# Side-chain substitutions in a minibinder against a Pseudomonas Clp protease subunit

The site on the ATP-dependent Clp protease proteolytic subunit from Pseudomonas poses a mixed chemical problem. Its helices present nonpolar side chains next to charged ones, while a neighboring strand and loops offer backbone hydrogen bonds. A binder has to cover the nonpolar surface without stranding polar groups away from water. All structures and binding outcomes described here are computed predictions, and none comes from an assay.

Target sequence: MDFEIAREISPETVGPIIAALNESDDNGEIRVVLRHNNGGQVPSAFALILAIINTKAKVEILMDRHIMSAAAFIWVWFAIRKQDNVLALHPSEPAVVMYHRPRHTNLESGEHYLFRDDLEEGHPLRDHLAVGERVFDTLFEELIQALGYSDEMEYLTHDGAQYRHNLSHMRAAYYQNRDCVLTF

Starting binder sequence: MIFDMSELDEGDKALARKLFPMIGIDYDPDDDSDEVEVSEPKLKFLASIFFGENPFPNYRMDQ

Structure prediction before any mutation:
């Protein structure tokens, strides 16, 4: 059974997949395609991760073209935190992942993207974001280690733009709350 | 504060145990207790994942 997420990671996009994962027995085969995906809601990303961990099915998680943010988080989780019934797969040339720390969106005003560092000390959201950041930071450090980046300057071409990167520059981008582009 | 895993199935408990070191919870792997002492921000985070709670109703963690 094949599912595609080509839109926001949300209760609406993950819900049908979670239902299928929960209903599967050990003969079930489920493929989740993260197609050209810009991410979405962190709770929905964790809900999908949880359902994949709990399923009896065999699961393939395929990234197609590029994935960002919460979509990258889902794929990276299973690429790094191996599970026997789950494979994280990508096309042979080149996989592009854009990874960054989580933010909060203000649901009353529409769109206010607040990183932890945008919030004053003592703000109750600040501590909540800090907990989420630790998860994302841990996976980030594990991922860059697995990819074997070095301090030698390299160039990445994506969408006609050329980026300079090495281990130092990638960490600086990530920890300064900028998009960090990873290839493999 | 207490994060109580007693109602979670084994896969959910396995995920929770993987998250504990990532978020700085000192969980003894030899201690098979379902009750874990955590700070309030960590409890709110775990409850949002495992119990679907939204501790900040006007906000959502996005990426």
């Amino acid at each position: 059974m094949d599912f595609e997420i080509a839109r926001e990671i949300s209760p609406e996009t993950v819900g049908p997949i979670i239902a299928a994962l929960n209903e599967s027995d050990d003969n079930g085969e489920i493929r989740v395609v993260l197609r050209h995906n810009n991410g979405g809601q962190v709770p929905s990303a964790f809900a999908l991760i949880l359902a994949i961990i709990n399923t009896k099915a065999k699961v393939e998680i395929l990234m197609d073209r590029h994935i960002m943010s919460a979509a990258a988080f889902i794929w990276v989780w299973f690429a790094i935190r191996k599970q026997d019934n789950v494979l994280a797969l990508h096309p042979s040339e080149p996989a592009v992942v854009m990874y960054h720390r989580p933010r909060h969106t203000n649901l009353e005003s529409g769109e206010h993207y607040l990183f932890r560092d945008d919030l004053e000390e003592g703000h109750p959201l600040r501590d909540h974001l800090a907990v989420g950041e630790r998860v994302f930071d841990t996976l980030f450090e594990e991922l860059i280690q697995a990819l074997g980046y070095s301090d030698e300057m390299e160039y990445l071409t994506h969408d006609g733009a050329q980026y300079r990167h090495n281990l130092s520059h990638m960490r600086a981008a990530y920890y300064q709350n900028r998009d960090c582009v990873l290839t493999f | 504060m207490i994060f109580d895993m007693s109602e979670l199935d084994e896969g959910d408990k396995a995920l929770a145990r993987k998250l504990f070191p990532m978020i700085g919870i000192d969980y003894d792997p030899d201690d098979d207790s379902d009750e874990v002492e955590v700070s309030e921000p960590k409890l709110k985070f775990l409850a949002s994942i495992f119990f679907g709670e939204n501790p900040f109703p006007n906000y959502r963690m996005d990426q």

The 63-residue minibinder meets the target through two helices and a C-terminal strand with its flanking loops. Each variant carries one substitution and is compared with the incumbent, the best design up to that point.

## The C-terminal strand

Changing M to F at position 61, in the binder's strand, is computed to be favorable. Both residues make a backbone hydrogen bond with target V42 and lie among target V42, P102, H104, H128 and L129. The ring gains target P43 and gives up G132, and a few contacts shift elsewhere. A rigid aromatic side chain may fit this proline- and histidine-lined recess better than a flexible one. The variant becomes the incumbent.

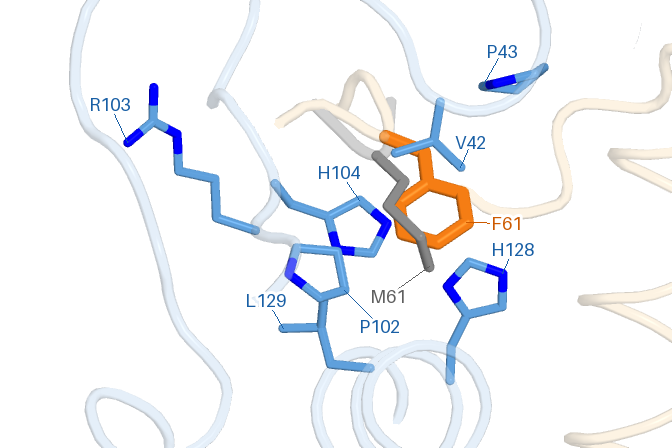
M to F at binder position 61, with the old side chain in gray, the new one in orange, and target residues including V42, P43, H104 and H128 in blue. Dashes in these pictures mark polar contacts in a single prediction; the text goes by what most predictions agree on, which may be fewer bonds.

## The helical face

The substitution of I to L at position 23, in the binder's first helix, is computed to be unfavorable. Leucine keeps the contact with target V131 and the backbone hydrogen bond to R134, and also reaches V135. The contacts do not explain the decline, and I23 stays.

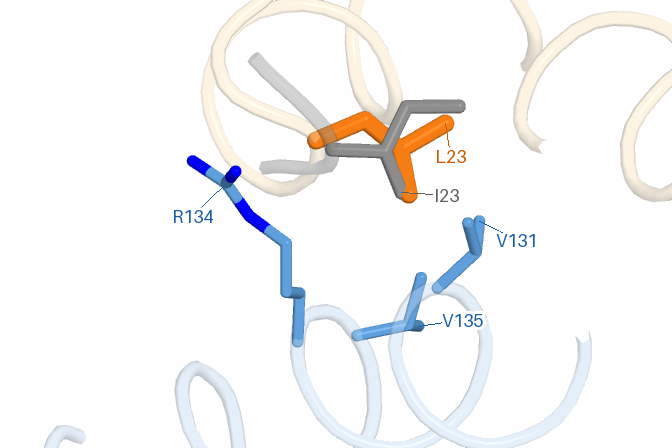
I to L at binder position 23, beside target V131, R134 and V135.

In the second helix, I to Y at position 49 is computed to be strongly unfavorable and is discarded. The isoleucine rests against target F46, whereas the variant cannot be placed reliably on the target. A larger ring bearing a hydroxyl may not fit this nonpolar contact, though there is no dependable structure to confirm that.

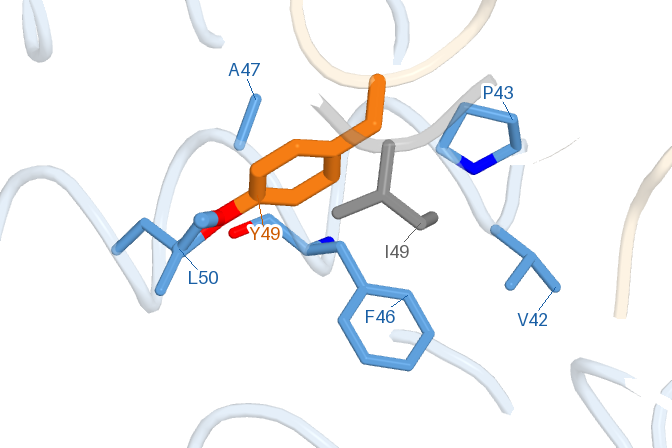
I to Y at binder position 49, with target P43, F46, A47 and L50.

A strongly unfavorable result is also computed for F to S at position 45, in the same helix. In the incumbent, the ring spans target F46, V131, G132 and V135, linking two target helices. With serine, no trustworthy binding arrangement emerges. A small polar group probably leaves this surface uncovered, and the binder retains F45.

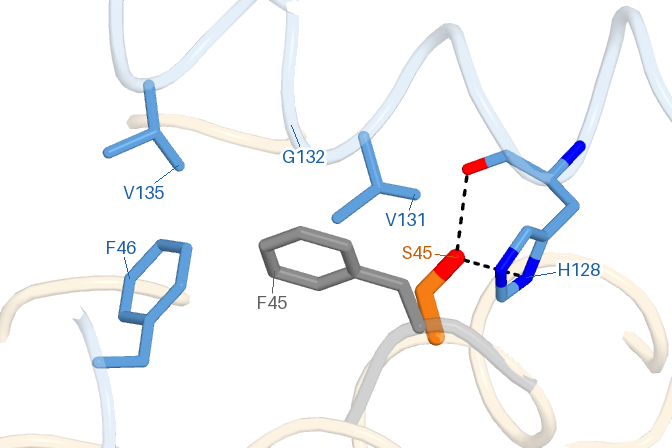
F to S at binder position 45, among target F46, V131, G132 and V135.

The variant with K to W at position 42, one turn earlier, is computed to be markedly unfavorable. Binder K42 touches target V131 and sits near the like-charged R134. Tryptophan removes that charge pairing and adds target V135, but binder L19 and M22 both lose V135, and M22 loses its backbone hydrogen bond to target R134. Although binder I23 picks up V135, the bulky indole appears to disturb the seating of the first helix. The incumbent stands.

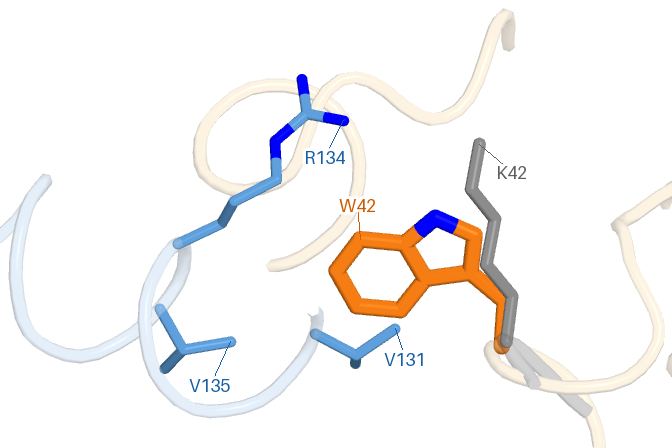
K to W at binder position 42, near target V131, R134 and V135.

Back in the first helix, M to N at position 22 is computed to be essentially neutral. Methionine contacts target W77, V135 and T138 and makes a backbone hydrogen bond to R134, while asparagine keeps only T138. Binder L15 and L19 also shed some packing, and binder R60 gains target T105. This suggests that the methionine's nonpolar contacts contribute little overall. The substitution is not carried forward.

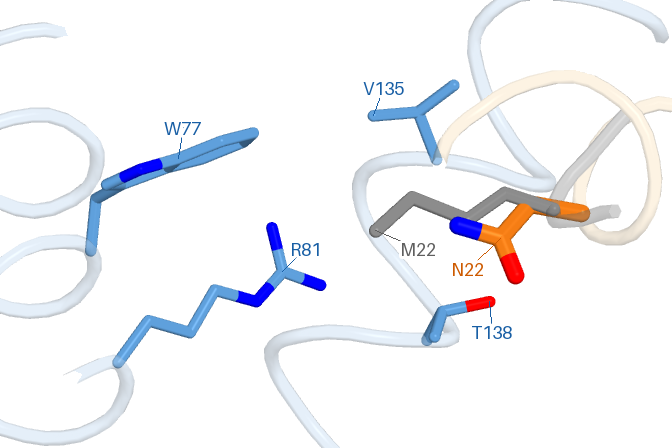
M to N at binder position 22, with target W77, R81, V135 and T138.

## The terminal pocket and the interface margins

At the binder's C terminus, Q to M at position 63 is computed to be favorable. Glutamine lies against target S69, A70, H100, P102 and F136 and hydrogen bonds to the H100 backbone. Methionine gives up that bond and P102, keeps the backbone pairing with target G40, and reaches F73 and Y99. The pocket's aromatic lining plausibly suits a thioether better than an amide, which is costly to remove from water. M63 joins F61 in the incumbent.

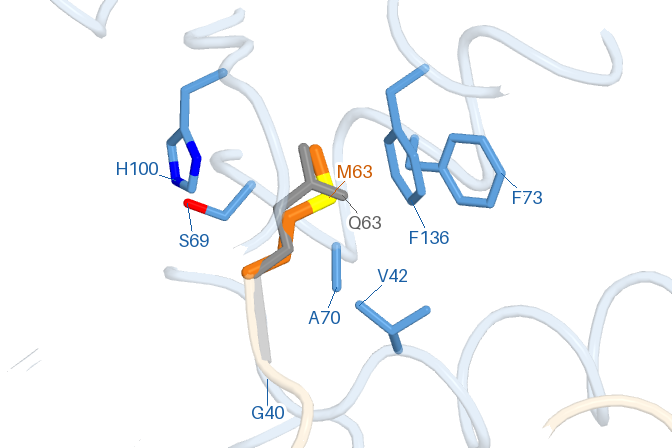
Q to M at binder position 63, surrounded by target G40, S69, A70, F73, H100 and F136.

Repeated on this new background, I to L at position 23 is again computed to be unfavorable and is dropped. Leucine adds target V135 alongside V131 as before, but now the backbone hydrogen bond to R134 disappears, and binder F61 loses target L129. Neither loss occurs in the earlier variant, so a preference for isoleucine's beta-branched shape is a more plausible common cause.

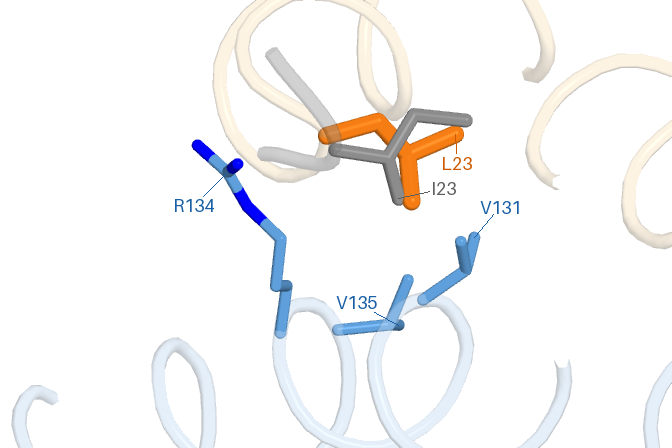
I to L at binder position 23, shown against target V131, R134 and V135.

Little change is computed for F to D at position 56, in the loop before the binder's terminal strand. The ring covers target P124, L125 and H128, of which aspartate retains only L125. Binder P55 now meets L125 and H128, and binder S48 hydrogen bonds to H128, although binder N58 loses target E108. Neighboring residues may therefore compensate for the missing ring. The incumbent keeps F56.

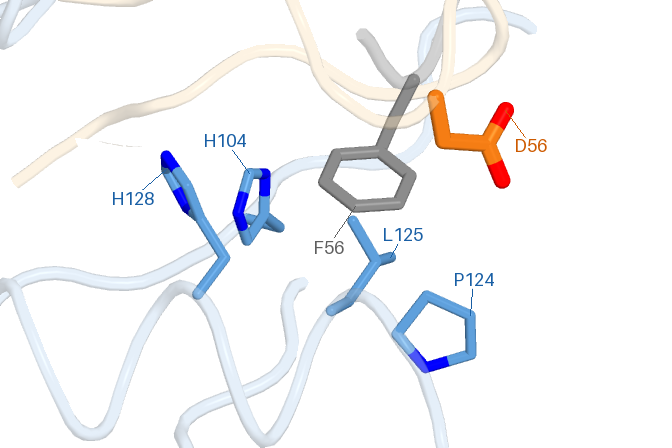
F to D at binder position 56, alongside target H104, P124, L125 and H128.

Changing I to E at position 23 is computed to be strongly unfavorable. Glutamate still touches target V131 and forms a salt bridge with R134 in place of the backbone hydrogen bond, while binder L19 loses target F46. The cost of holding a carboxylate against nonpolar surface probably exceeds the benefit of the ion pair. Isoleucine remains.

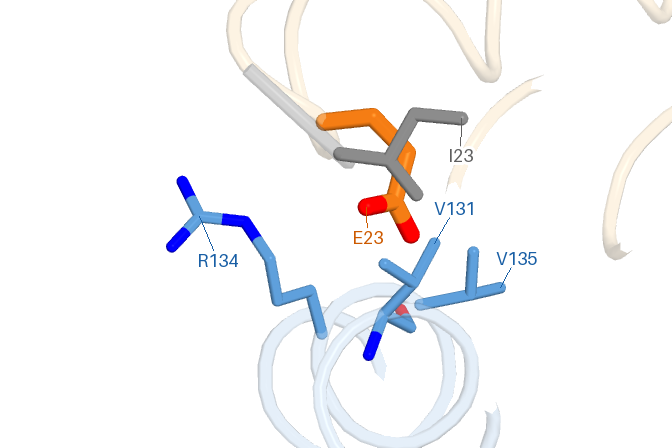
I to E at binder position 23, next to target V131, R134 and V135.

In the strand, Y to H at position 59 is computed to be about neutral and is not adopted. Either ring contacts target H104, N106 and L125, which suggests that the smaller one suffices. Nearby, binder R60 gains a salt bridge with target E8, and binder N58 loses a hydrogen bond to target E108.

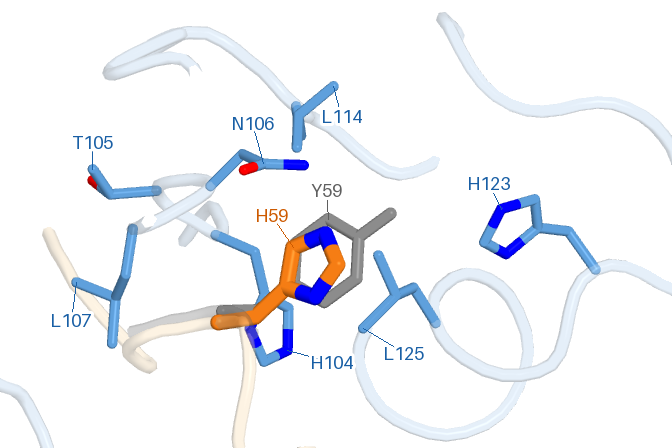
Y to H at binder position 59, with target H104, N106, L114 and L125.

## The first helix and its preceding loop

For M to E at position 22, the computed outcome is favorable. Glutamate preserves the contact with target T138 and the backbone hydrogen bond to R134, releases V135, and forms a salt bridge with R81. Binder K18 also comes up against target R81 despite their like charges, and binder L19 and F45 lose target F46. Since uncharged asparagine made little difference here, charge pairing is a reasonable explanation for the gain. E22 enters the incumbent.

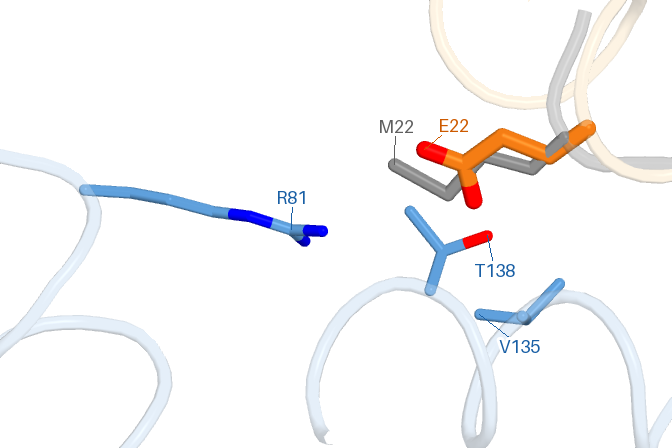
M to E at binder position 22, near target R81, V135 and T138.

In the loop before this helix, D to T at position 9 is computed to make no appreciable difference. Both side chains only graze target N54, so the position seems to have little part in the interface. The binder keeps D9.

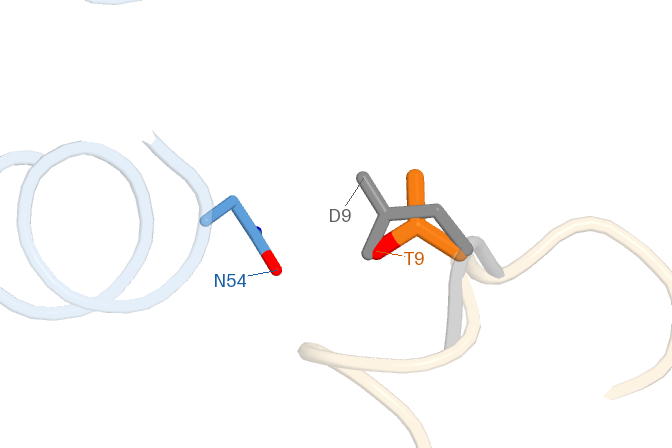
D to T at binder position 9, with target N54.

## The second helix and the C terminus

The substitution of F to N at position 45 is computed to be strongly unfavorable and is set aside. The incumbent's ring lies over target V131, G132 and V135, while the asparagine variant yields no reliable complex. Together with the serine result, this points to a need for nonpolar bulk, perhaps to fill the hollow left by the target's glycine.

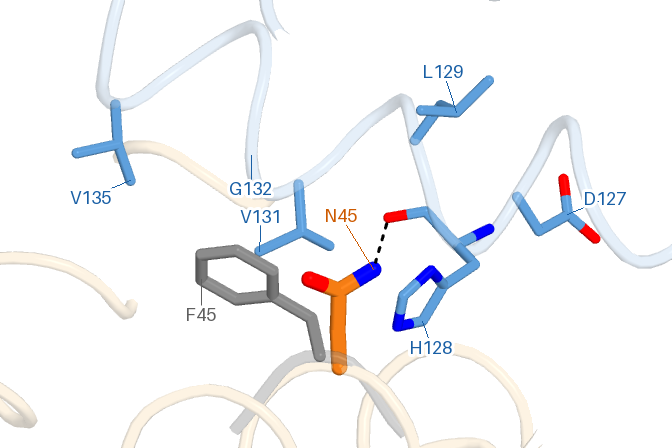
F to N at binder position 45, among target H128, V131, G132 and V135.

An unfavorable outcome is computed for M to F at position 63. Phenylalanine keeps all of methionine's partners, including the backbone bond to target G40, and adds target V42. The contacts alone do not account for the result, but a flexible chain may adapt to this pocket better than a broad, rigid ring. M63 is retained.

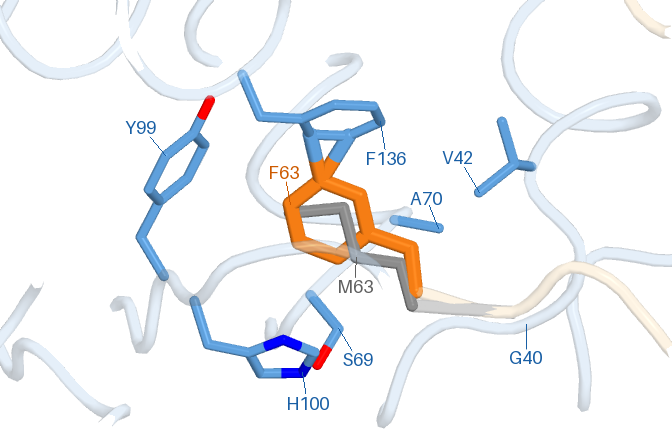
M to F at binder position 63, with target V42, S69, A70, Y99, H100 and F136.

## The complete interface

The best design combines M to F at position 61, Q to M at position 63 and M to E at position 22. Its binding is computed to be far more favorable than that of the starting design, and its interface is predicted with confidence.

Final binder sequence: MIFDMSELDEGDKALARKLFPEIGIDYDPDDDSDEVEVSEPKLKFLASIFFGENPFPNYRFDM

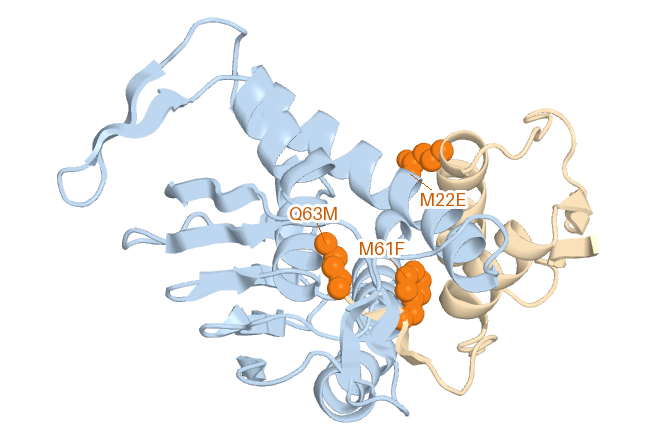
The whole final complex, with the target in pale blue, the binder in pale orange, and the side chains that differ from the start as orange spheres.

The predictions favor a binder whose C-terminal segment pairs with the target backbone, with an aromatic ring at position 61 and a flexible nonpolar side chain at 63. On the binder's helices, they favor phenylalanine at 45 over target G132, isoleucine at 49 against target F46, isoleucine at 23 against target V131, and an acidic residue at 22 facing target R81. Binder positions 9, 56 and 59 tolerate the substitutions examined.

The predictions disfavor small polar residues at binder position 45, tryptophan at 42, tyrosine at 49, phenylalanine at 63, and leucine or glutamate at 23. An added contact or salt bridge appears to improve predicted binding only when the side chain also suits the shape and polarity of its surroundings.